# Reshaping an antibody interface against an actinomycete ferredoxin

This site on ferredoxin from Actinomycetes posed a mixed chemical problem. Its helical and loop segments held many acidic side chains alongside a few small nonpolar ones and exposed backbone. An antibody Fv covering it had to compensate for the water it displaced from the polar groups.

Target sequence: MAYVITEACIDVQDRACMEECPVDCIYPGDRMMYIHPDECVDCGKCVPACPSQAIHSEYSVPPAQQAFVDANAVFVRTHGLRGGGEDADPVGEDHPLVAERRPR

Starting design: VH: QVQLVQSGAEVKKPGASVKVSCKAFGYNFTTLAIHWVRQAPGQGLEWVGWIKPKDAKTRYAQKFQGRVTMTRDTSISTAYMELSRLRSDDTAVYYCARSMPRRQYTFDSWGQGTMVTVSS VL: DIQMTQSPSSVSASVGDRVTIACQASQYIHGLLNWYQQRPGKAPQLLIYAANRLHSGVPSRFSGSGSGTDFTLTINSLQPEDFATYYCQQGLDLPVTFGGGTKLEIK

All structures and effects were computed, and none was measured experimentally. Numbering runs sequentially along each chain and follows no antibody convention. Binder residues are marked heavy or light, and the parent is the best design at the time of each trial.

In the starting model, heavy Lys52, Lys57, Arg59 and Arg102 formed salt bridges with target Glu86, Glu19, Glu20 and Glu39, respectively. Heavy Gln104, heavy Tyr105 and light Leu32 gathered around target Pro22, while light Asp93 paired with target Lys45.

1. Taken together, heavy tyrosine 105 to phenylalanine and light leucine 92 to tyrosine were predicted to disfavor binding. The heavy tyrosine had rested on target Pro22, and the light leucine on target Cys43 and Lys45. The variant could not be placed reliably, so neither the lost hydroxyl nor the added bulk could be blamed.

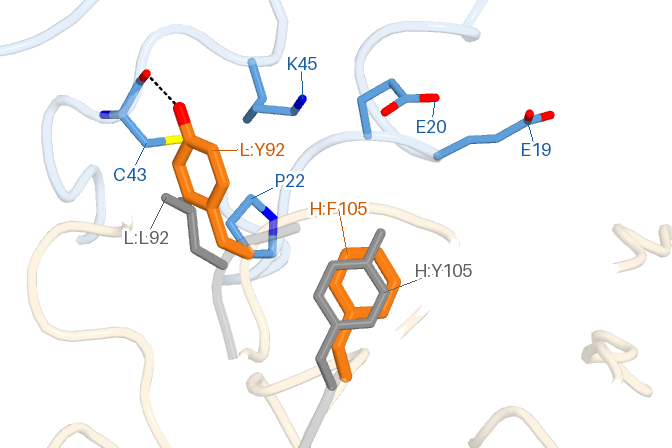
Light leucine 92 to tyrosine and heavy tyrosine 105 to phenylalanine, with old side chains gray, new ones orange, and target Glu19, Glu20, Pro22, Cys43 and Lys45 blue. Here and below, any dashes link polar atoms that lie close in one sampled model; a bond that most other predictions lack is treated as absent in the text.

2. The substitution set of heavy lysine 52 to glycine and light leucine 92 to phenylalanine greatly underperformed the parent in the prediction. Glycine removed the CDR-H2 charge that had paired with target Glu86, while phenylalanine enlarged a residue beside target Cys43 and Lys45. No dependable structure emerged, and either change could have been responsible.

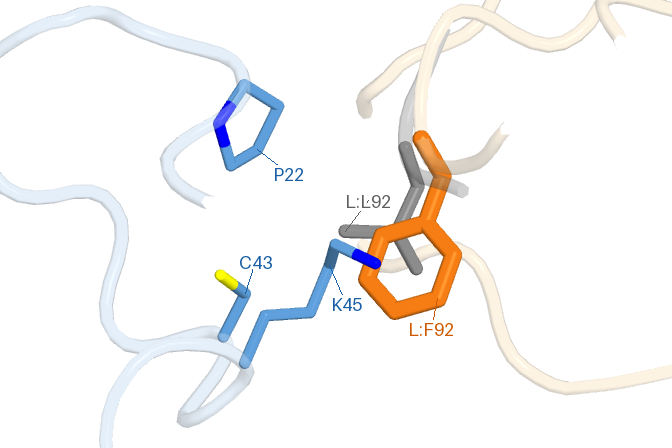
Light leucine 92 to phenylalanine beside target Pro22, Cys43 and Lys45.

3. This trial looked at heavy lysine 57 to asparagine, and the prediction was reduced binding. Lysine had lain against target Glu19 and formed a salt bridge with it, whereas asparagine offered only a hydrogen bond. Heavy Arg102 also lost contact with target Gly84. A short, neutral amide seemed a poorer partner for the carboxylate.

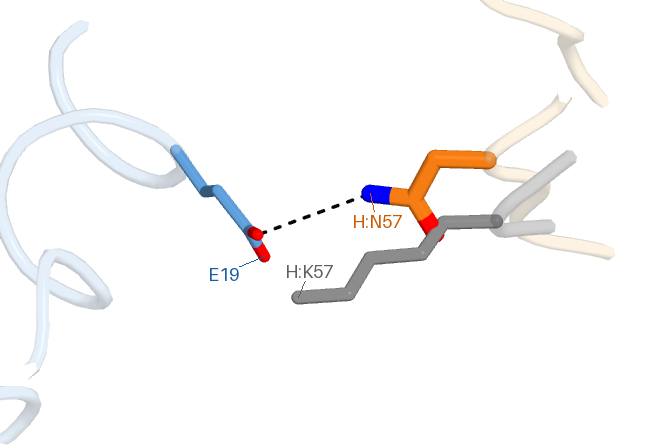
Heavy lysine 57 to asparagine beside target Glu19.

4. With heavy lysine 52 changed to tyrosine, the binder was predicted to hold the target far less tightly. Tyrosine could not reproduce the salt bridge to target Glu86, and its placement was uncertain. Since both replacements here removed a positive charge and came with large losses, that charge probably mattered.

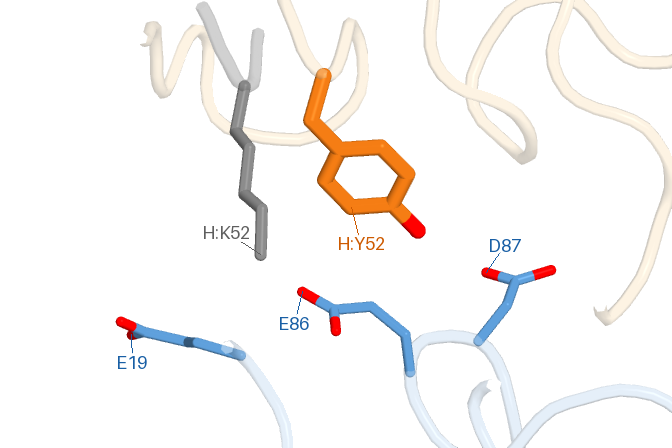
Heavy lysine 52 to tyrosine near target Glu19, Glu86 and Asp87.

5. The binder with heavy lysine 57 to asparagine and light glycine 91 to valine was a much weaker predicted hit than the parent. The charge facing target Glu19 was again removed, and a branched side chain replaced a glycine that had only grazed target Pro22. The loss exceeded that from asparagine alone, perhaps through crowding, but no trustworthy structure was available to show it.

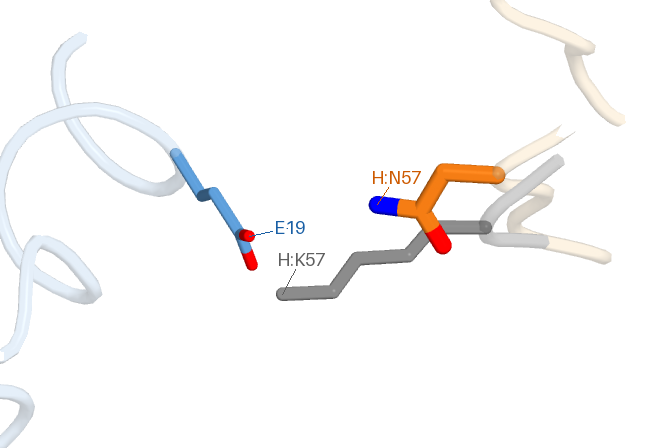
Heavy lysine 57 to asparagine, drawn with target Glu19.

6. Taken on its own, heavy arginine 103 to tyrosine was predicted to favor binding. This CDR-H3 arginine had scarcely reached target Pro22 and Val23, whereas tyrosine settled against Val23, suggesting that a ring suited this nonpolar spot. Heavy Arg102 gained contact with target Val23, left Gly84, and traded its Glu39 salt bridge for a hydrogen bond to that residue's backbone. Light His30 gained contact with target Val41, while heavy Gln104 lost its bond to the target Glu19 backbone. This variant became the parent.

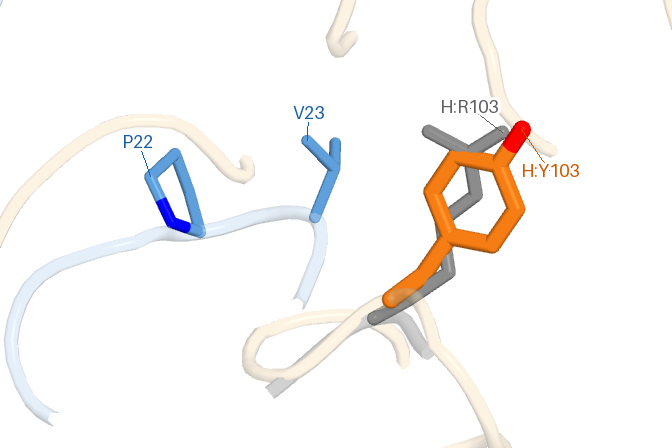
Heavy arginine 103 to tyrosine beside target Pro22 and Val23.

7. The substitution of heavy arginine 102 to threonine underperformed the new parent in the calculation. Threonine stayed against target Val23 and Gly83 and hydrogen-bonded to the backbones of Asp24 and Gly83, while heavy Gln104 gained contact with target Asp24. These additions apparently did not compensate for losing arginine's reach to target Glu39.

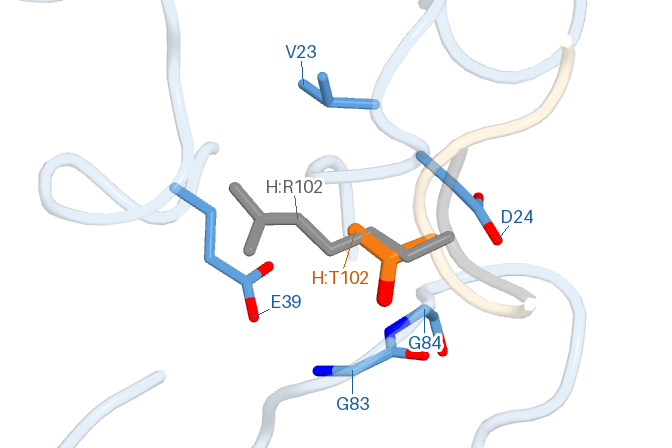
Heavy arginine 102 to threonine among target Val23, Asp24, Glu39, Gly83 and Gly84.

8. For heavy glutamine 104 to histidine with light histidine 30 to methionine, the prediction was little change in binding. The new heavy histidine kept the hydrogen bonds to the backbones of target Cys21 and Pro22, touched Asp24 and hydrogen-bonded to Glu86. The light methionine stayed against target Val41 and Cys43 but lost a hydrogen bond to the Val41 backbone. Gains and losses may have cancelled, and the parent was retained.

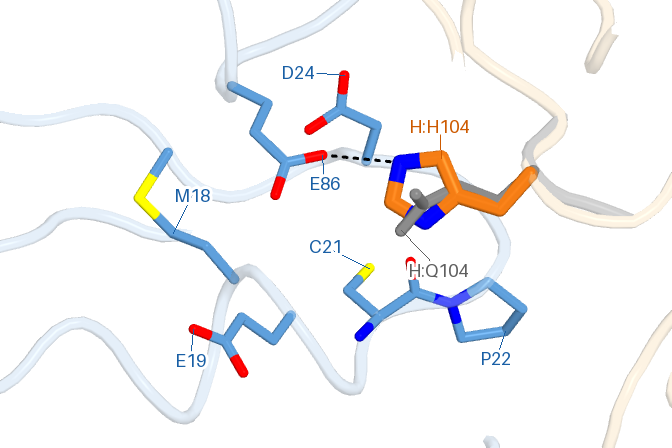
Heavy glutamine 104 to histidine among target Met18, Glu19, Cys21, Pro22, Asp24 and Glu86.

9. With heavy glutamine 104 to lysine and heavy phenylalanine 107 to leucine, the binder was predicted to bind more tightly. Lysine kept glutamine's bonds to target Cys21 and Pro22, added hydrogen bonds to the Met18 and Glu19 backbones, touched Asp24 and formed a salt bridge with Glu86. An ammonium group plausibly suited this cluster of carbonyls and acids. Heavy residue 107 made no lasting target contact in either form, although its contribution was not separated. Both substitutions were carried into the parent.

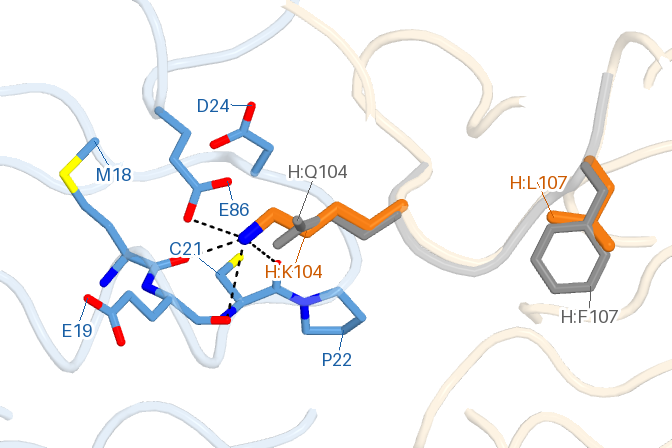
Heavy glutamine 104 to lysine and heavy phenylalanine 107 to leucine, with target Met18, Glu19, Cys21, Pro22, Asp24 and Glu86.

10. The binder with heavy arginine 102 to valine was a much weaker computed hit than this parent. Valine still met target Val23 and Gly83, but no longer touched Glu39 or hydrogen-bonded to the Val23 and Glu39 backbones. As with threonine, a short side chain seemed unable to replace a long hydrogen-bond donor.

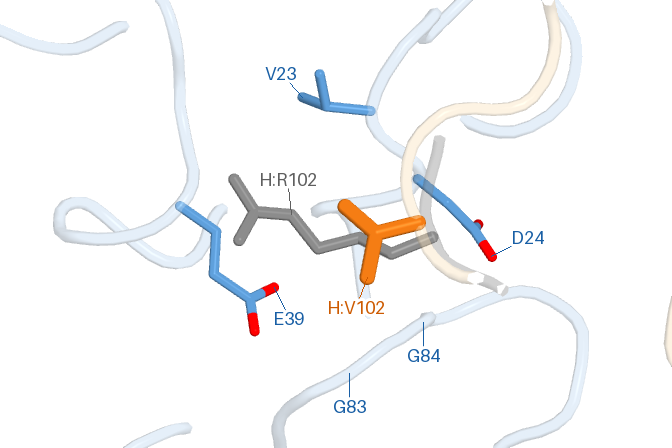
Heavy arginine 102 to valine among target Val23, Asp24, Glu39, Gly83 and Gly84.

11. Taken as a pair, heavy arginine 102 to glycine and light histidine 30 to phenylalanine were predicted to disfavor binding. Glycine made only a backbone hydrogen bond with target Gly83, and phenylalanine touched target Asp42 in place of Val41 while keeping Cys43. Heavy Lys104 gained a salt bridge to target Asp24 but lost its packing against Cys21. Losing target Glu39 again was a plausible cause, though the two effects were not separable.

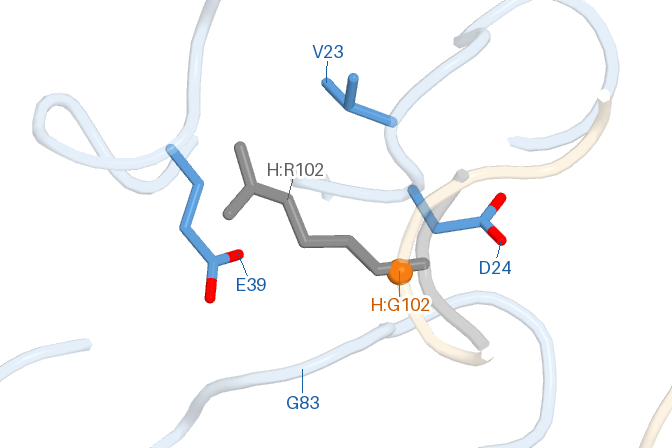
Heavy arginine 102 to glycine near target Val23, Asp24, Glu39 and Gly83.

12. The substitution of light leucine 32 to glycine fell far below the parent in predicted binding. This CDR-L1 leucine had covered target Pro22, Val23 and Val41, whereas glycine maintained no contact. Removing the side chain probably left that hydrophobic patch poorly buried.

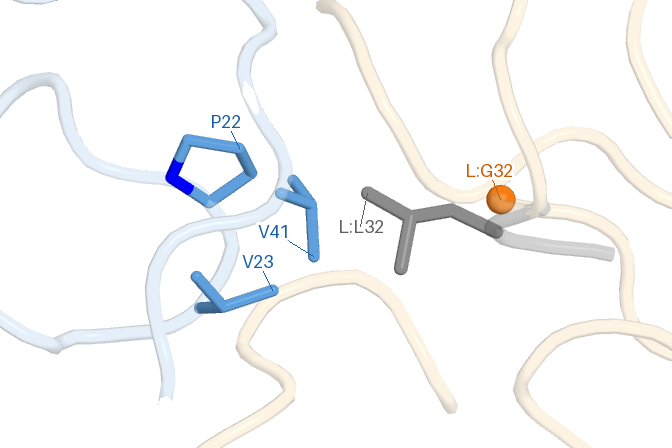
Light leucine 32 to glycine beside target Pro22, Val23 and Val41.

13. This trial examined heavy lysine 104 to threonine, and the prediction was sharply reduced binding. Only the main-chain hydrogen bond with target Pro22 survived. The bonds to the target Met18, Glu19 and Cys21 backbones disappeared, along with the packing and the Glu86 salt bridge. Because heavy Leu107 remained, the result pointed to lysine's length and charge as important in this parent.

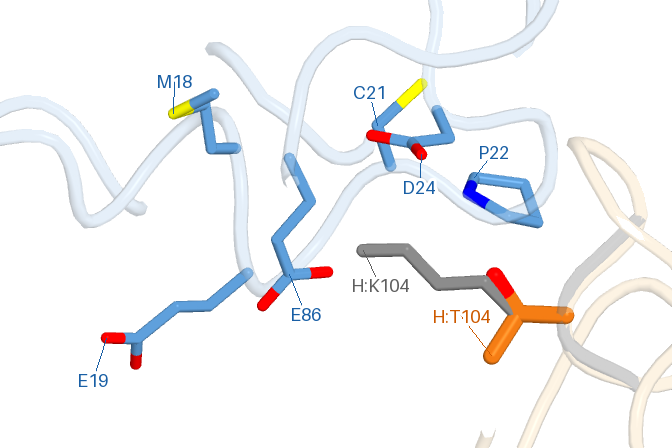
Heavy lysine 104 to threonine among target Met18, Glu19, Cys21, Pro22, Asp24 and Glu86.

14. With light asparagine 52 changed to serine, the binder was expected to bind about as tightly as before. Neither residue at this CDR-L2 position engaged the target consistently, which probably explained the indifference. The substitution was not kept.

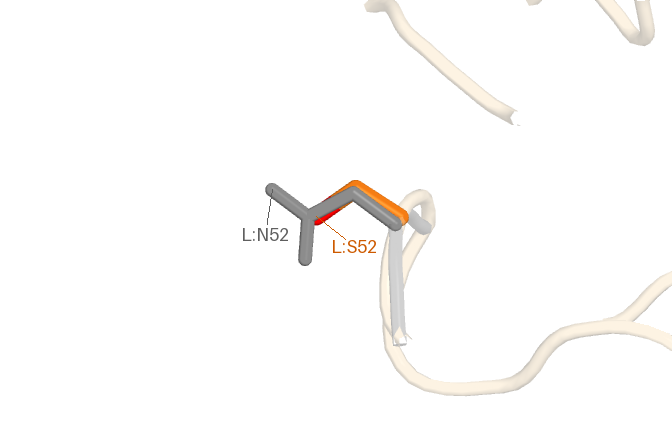
Light asparagine 52 to serine, with no target residue near enough to draw.

15. The binder with heavy lysine 104 to leucine and light leucine 92 to valine was a far weaker modelled hit than the parent. The heavy leucine retained packing and a backbone bond with target Pro22, but its side chain had nothing to offer the surrounding oxygens. The shorter light valine only brushed target Pro22, Cys43 and Lys45. Both changes could have contributed.

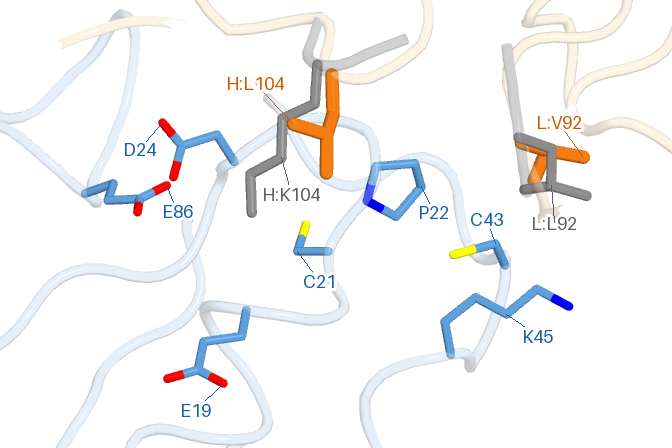
Heavy lysine 104 to leucine and light leucine 92 to valine, with target Glu19, Cys21, Pro22, Asp24, Cys43, Lys45 and Glu86.

16. Together, heavy tyrosine 103 to arginine and heavy lysine 104 to serine were predicted to disfavor binding strongly. They removed the ring that had met target Val23 and the charge that had paired with Glu86. The loss agreed with earlier single substitutions at these positions, but the complex was too uncertain to reveal new contacts.

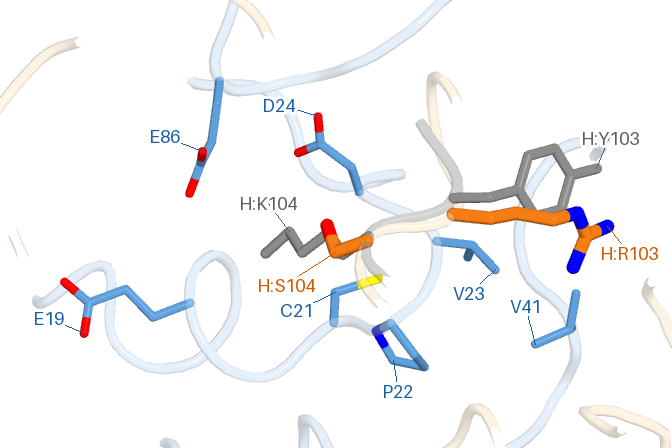
Heavy tyrosine 103 to arginine and heavy lysine 104 to serine, with target Glu19, Cys21, Pro22, Val23, Asp24, Val41 and Glu86.

17. The substitution set of heavy arginine 102 to glycine and light histidine 30 to tyrosine was computed to underperform the parent. Glycine again bonded only to the target Gly83 backbone, and tyrosine lay against target Asp42 and Cys43. Light Asp93 also lost its packing against target Lys45. Like phenylalanine, tyrosine apparently could not make up for the missing arginine.

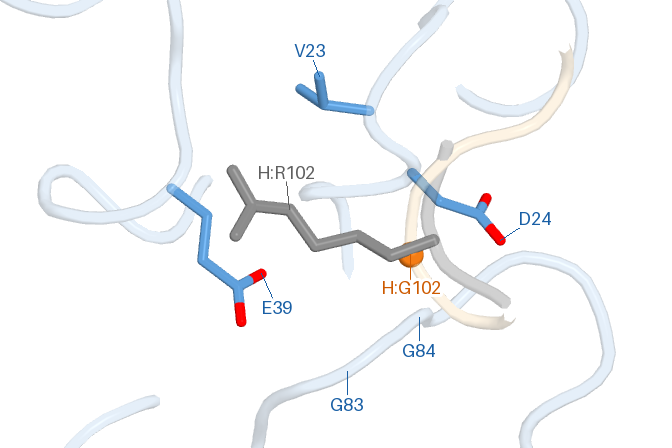
Heavy arginine 102 to glycine among target Val23, Asp24, Glu39, Gly83 and Gly84.

18. For heavy tyrosine 103 to proline, the prediction was greatly reduced binding. Proline lost target Val23 and only skimmed Pro22. Heavy Arg102 exchanged its bond to the target Glu39 backbone for a salt bridge, and heavy Lys104 lost packing against target Cys21 and Asp24. Besides removing the aromatic ring, proline may have distorted the loop.

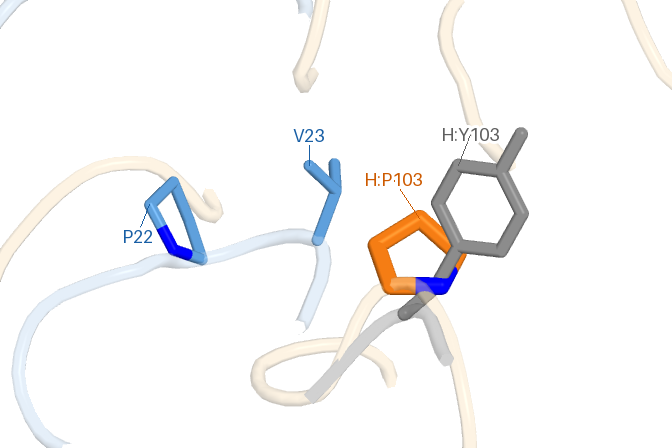
Heavy tyrosine 103 to proline beside target Pro22 and Val23.

The best design overall came from trial 9 and carried three heavy-chain substitutions: arginine 103 to tyrosine, glutamine 104 to lysine and phenylalanine 107 to leucine. Its predicted binding was far better than that of the starting design, and its interface was modelled with confidence.

Final design: VH: QVQLVQSGAEVKKPGASVKVSCKAFGYNFTTLAIHWVRQAPGQGLEWVGWIKPKDAKTRYAQKFQGRVTMTRDTSISTAYMELSRLRSDDTAVYYCARSMPRYKYTLDSWGQGTMVTVSS VL: DIQMTQSPSSVSASVGDRVTIACQASQYIHGLLNWYQQRPGKAPQLLIYAANRLHSGVPSRFSGSGSGTDFTLTINSLQPEDFATYYCQQGLDLPVTFGGGTKLEIK

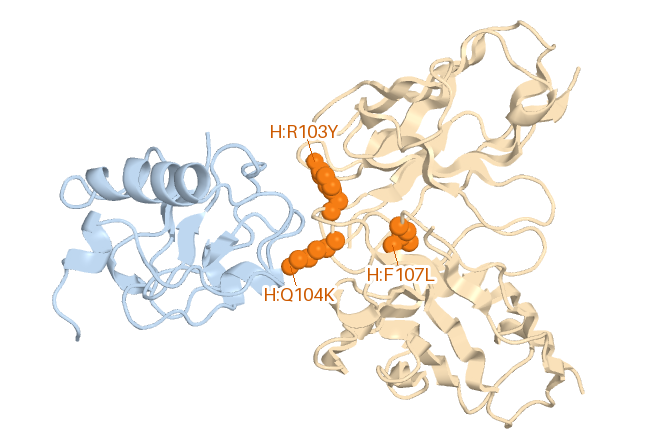
The whole final complex, with the target pale blue, the binder pale orange and side chains that differ from the start as orange spheres.

The predictions favored a CDR-H3 with a long hydrogen-bond donor at heavy 102, an aromatic ring at heavy 103 and a long cationic side chain at heavy 104. In these positions arginine reached the target Glu39 backbone, tyrosine covered Val23, and lysine engaged both backbone carbonyls and Glu86.

They also favored positive charges in CDR-H2, with heavy Lys52 facing target Glu86 and heavy Lys57 facing target Glu19, and a hydrophobic side chain at light 32 over target Pro22, Val23 and Val41. Heavy Tyr105, light His30 and light Leu92 added packing but were never changed alone. Salt bridges from heavy Lys54, heavy Arg59 and light Asp93 to target Asp87, Glu20 and Lys45 went untested.

The models argued against neutral residues at heavy 52 or 57, short side chains at heavy 102, small or nonpolar ones at heavy 104, proline at heavy 103 and glycine at light 32.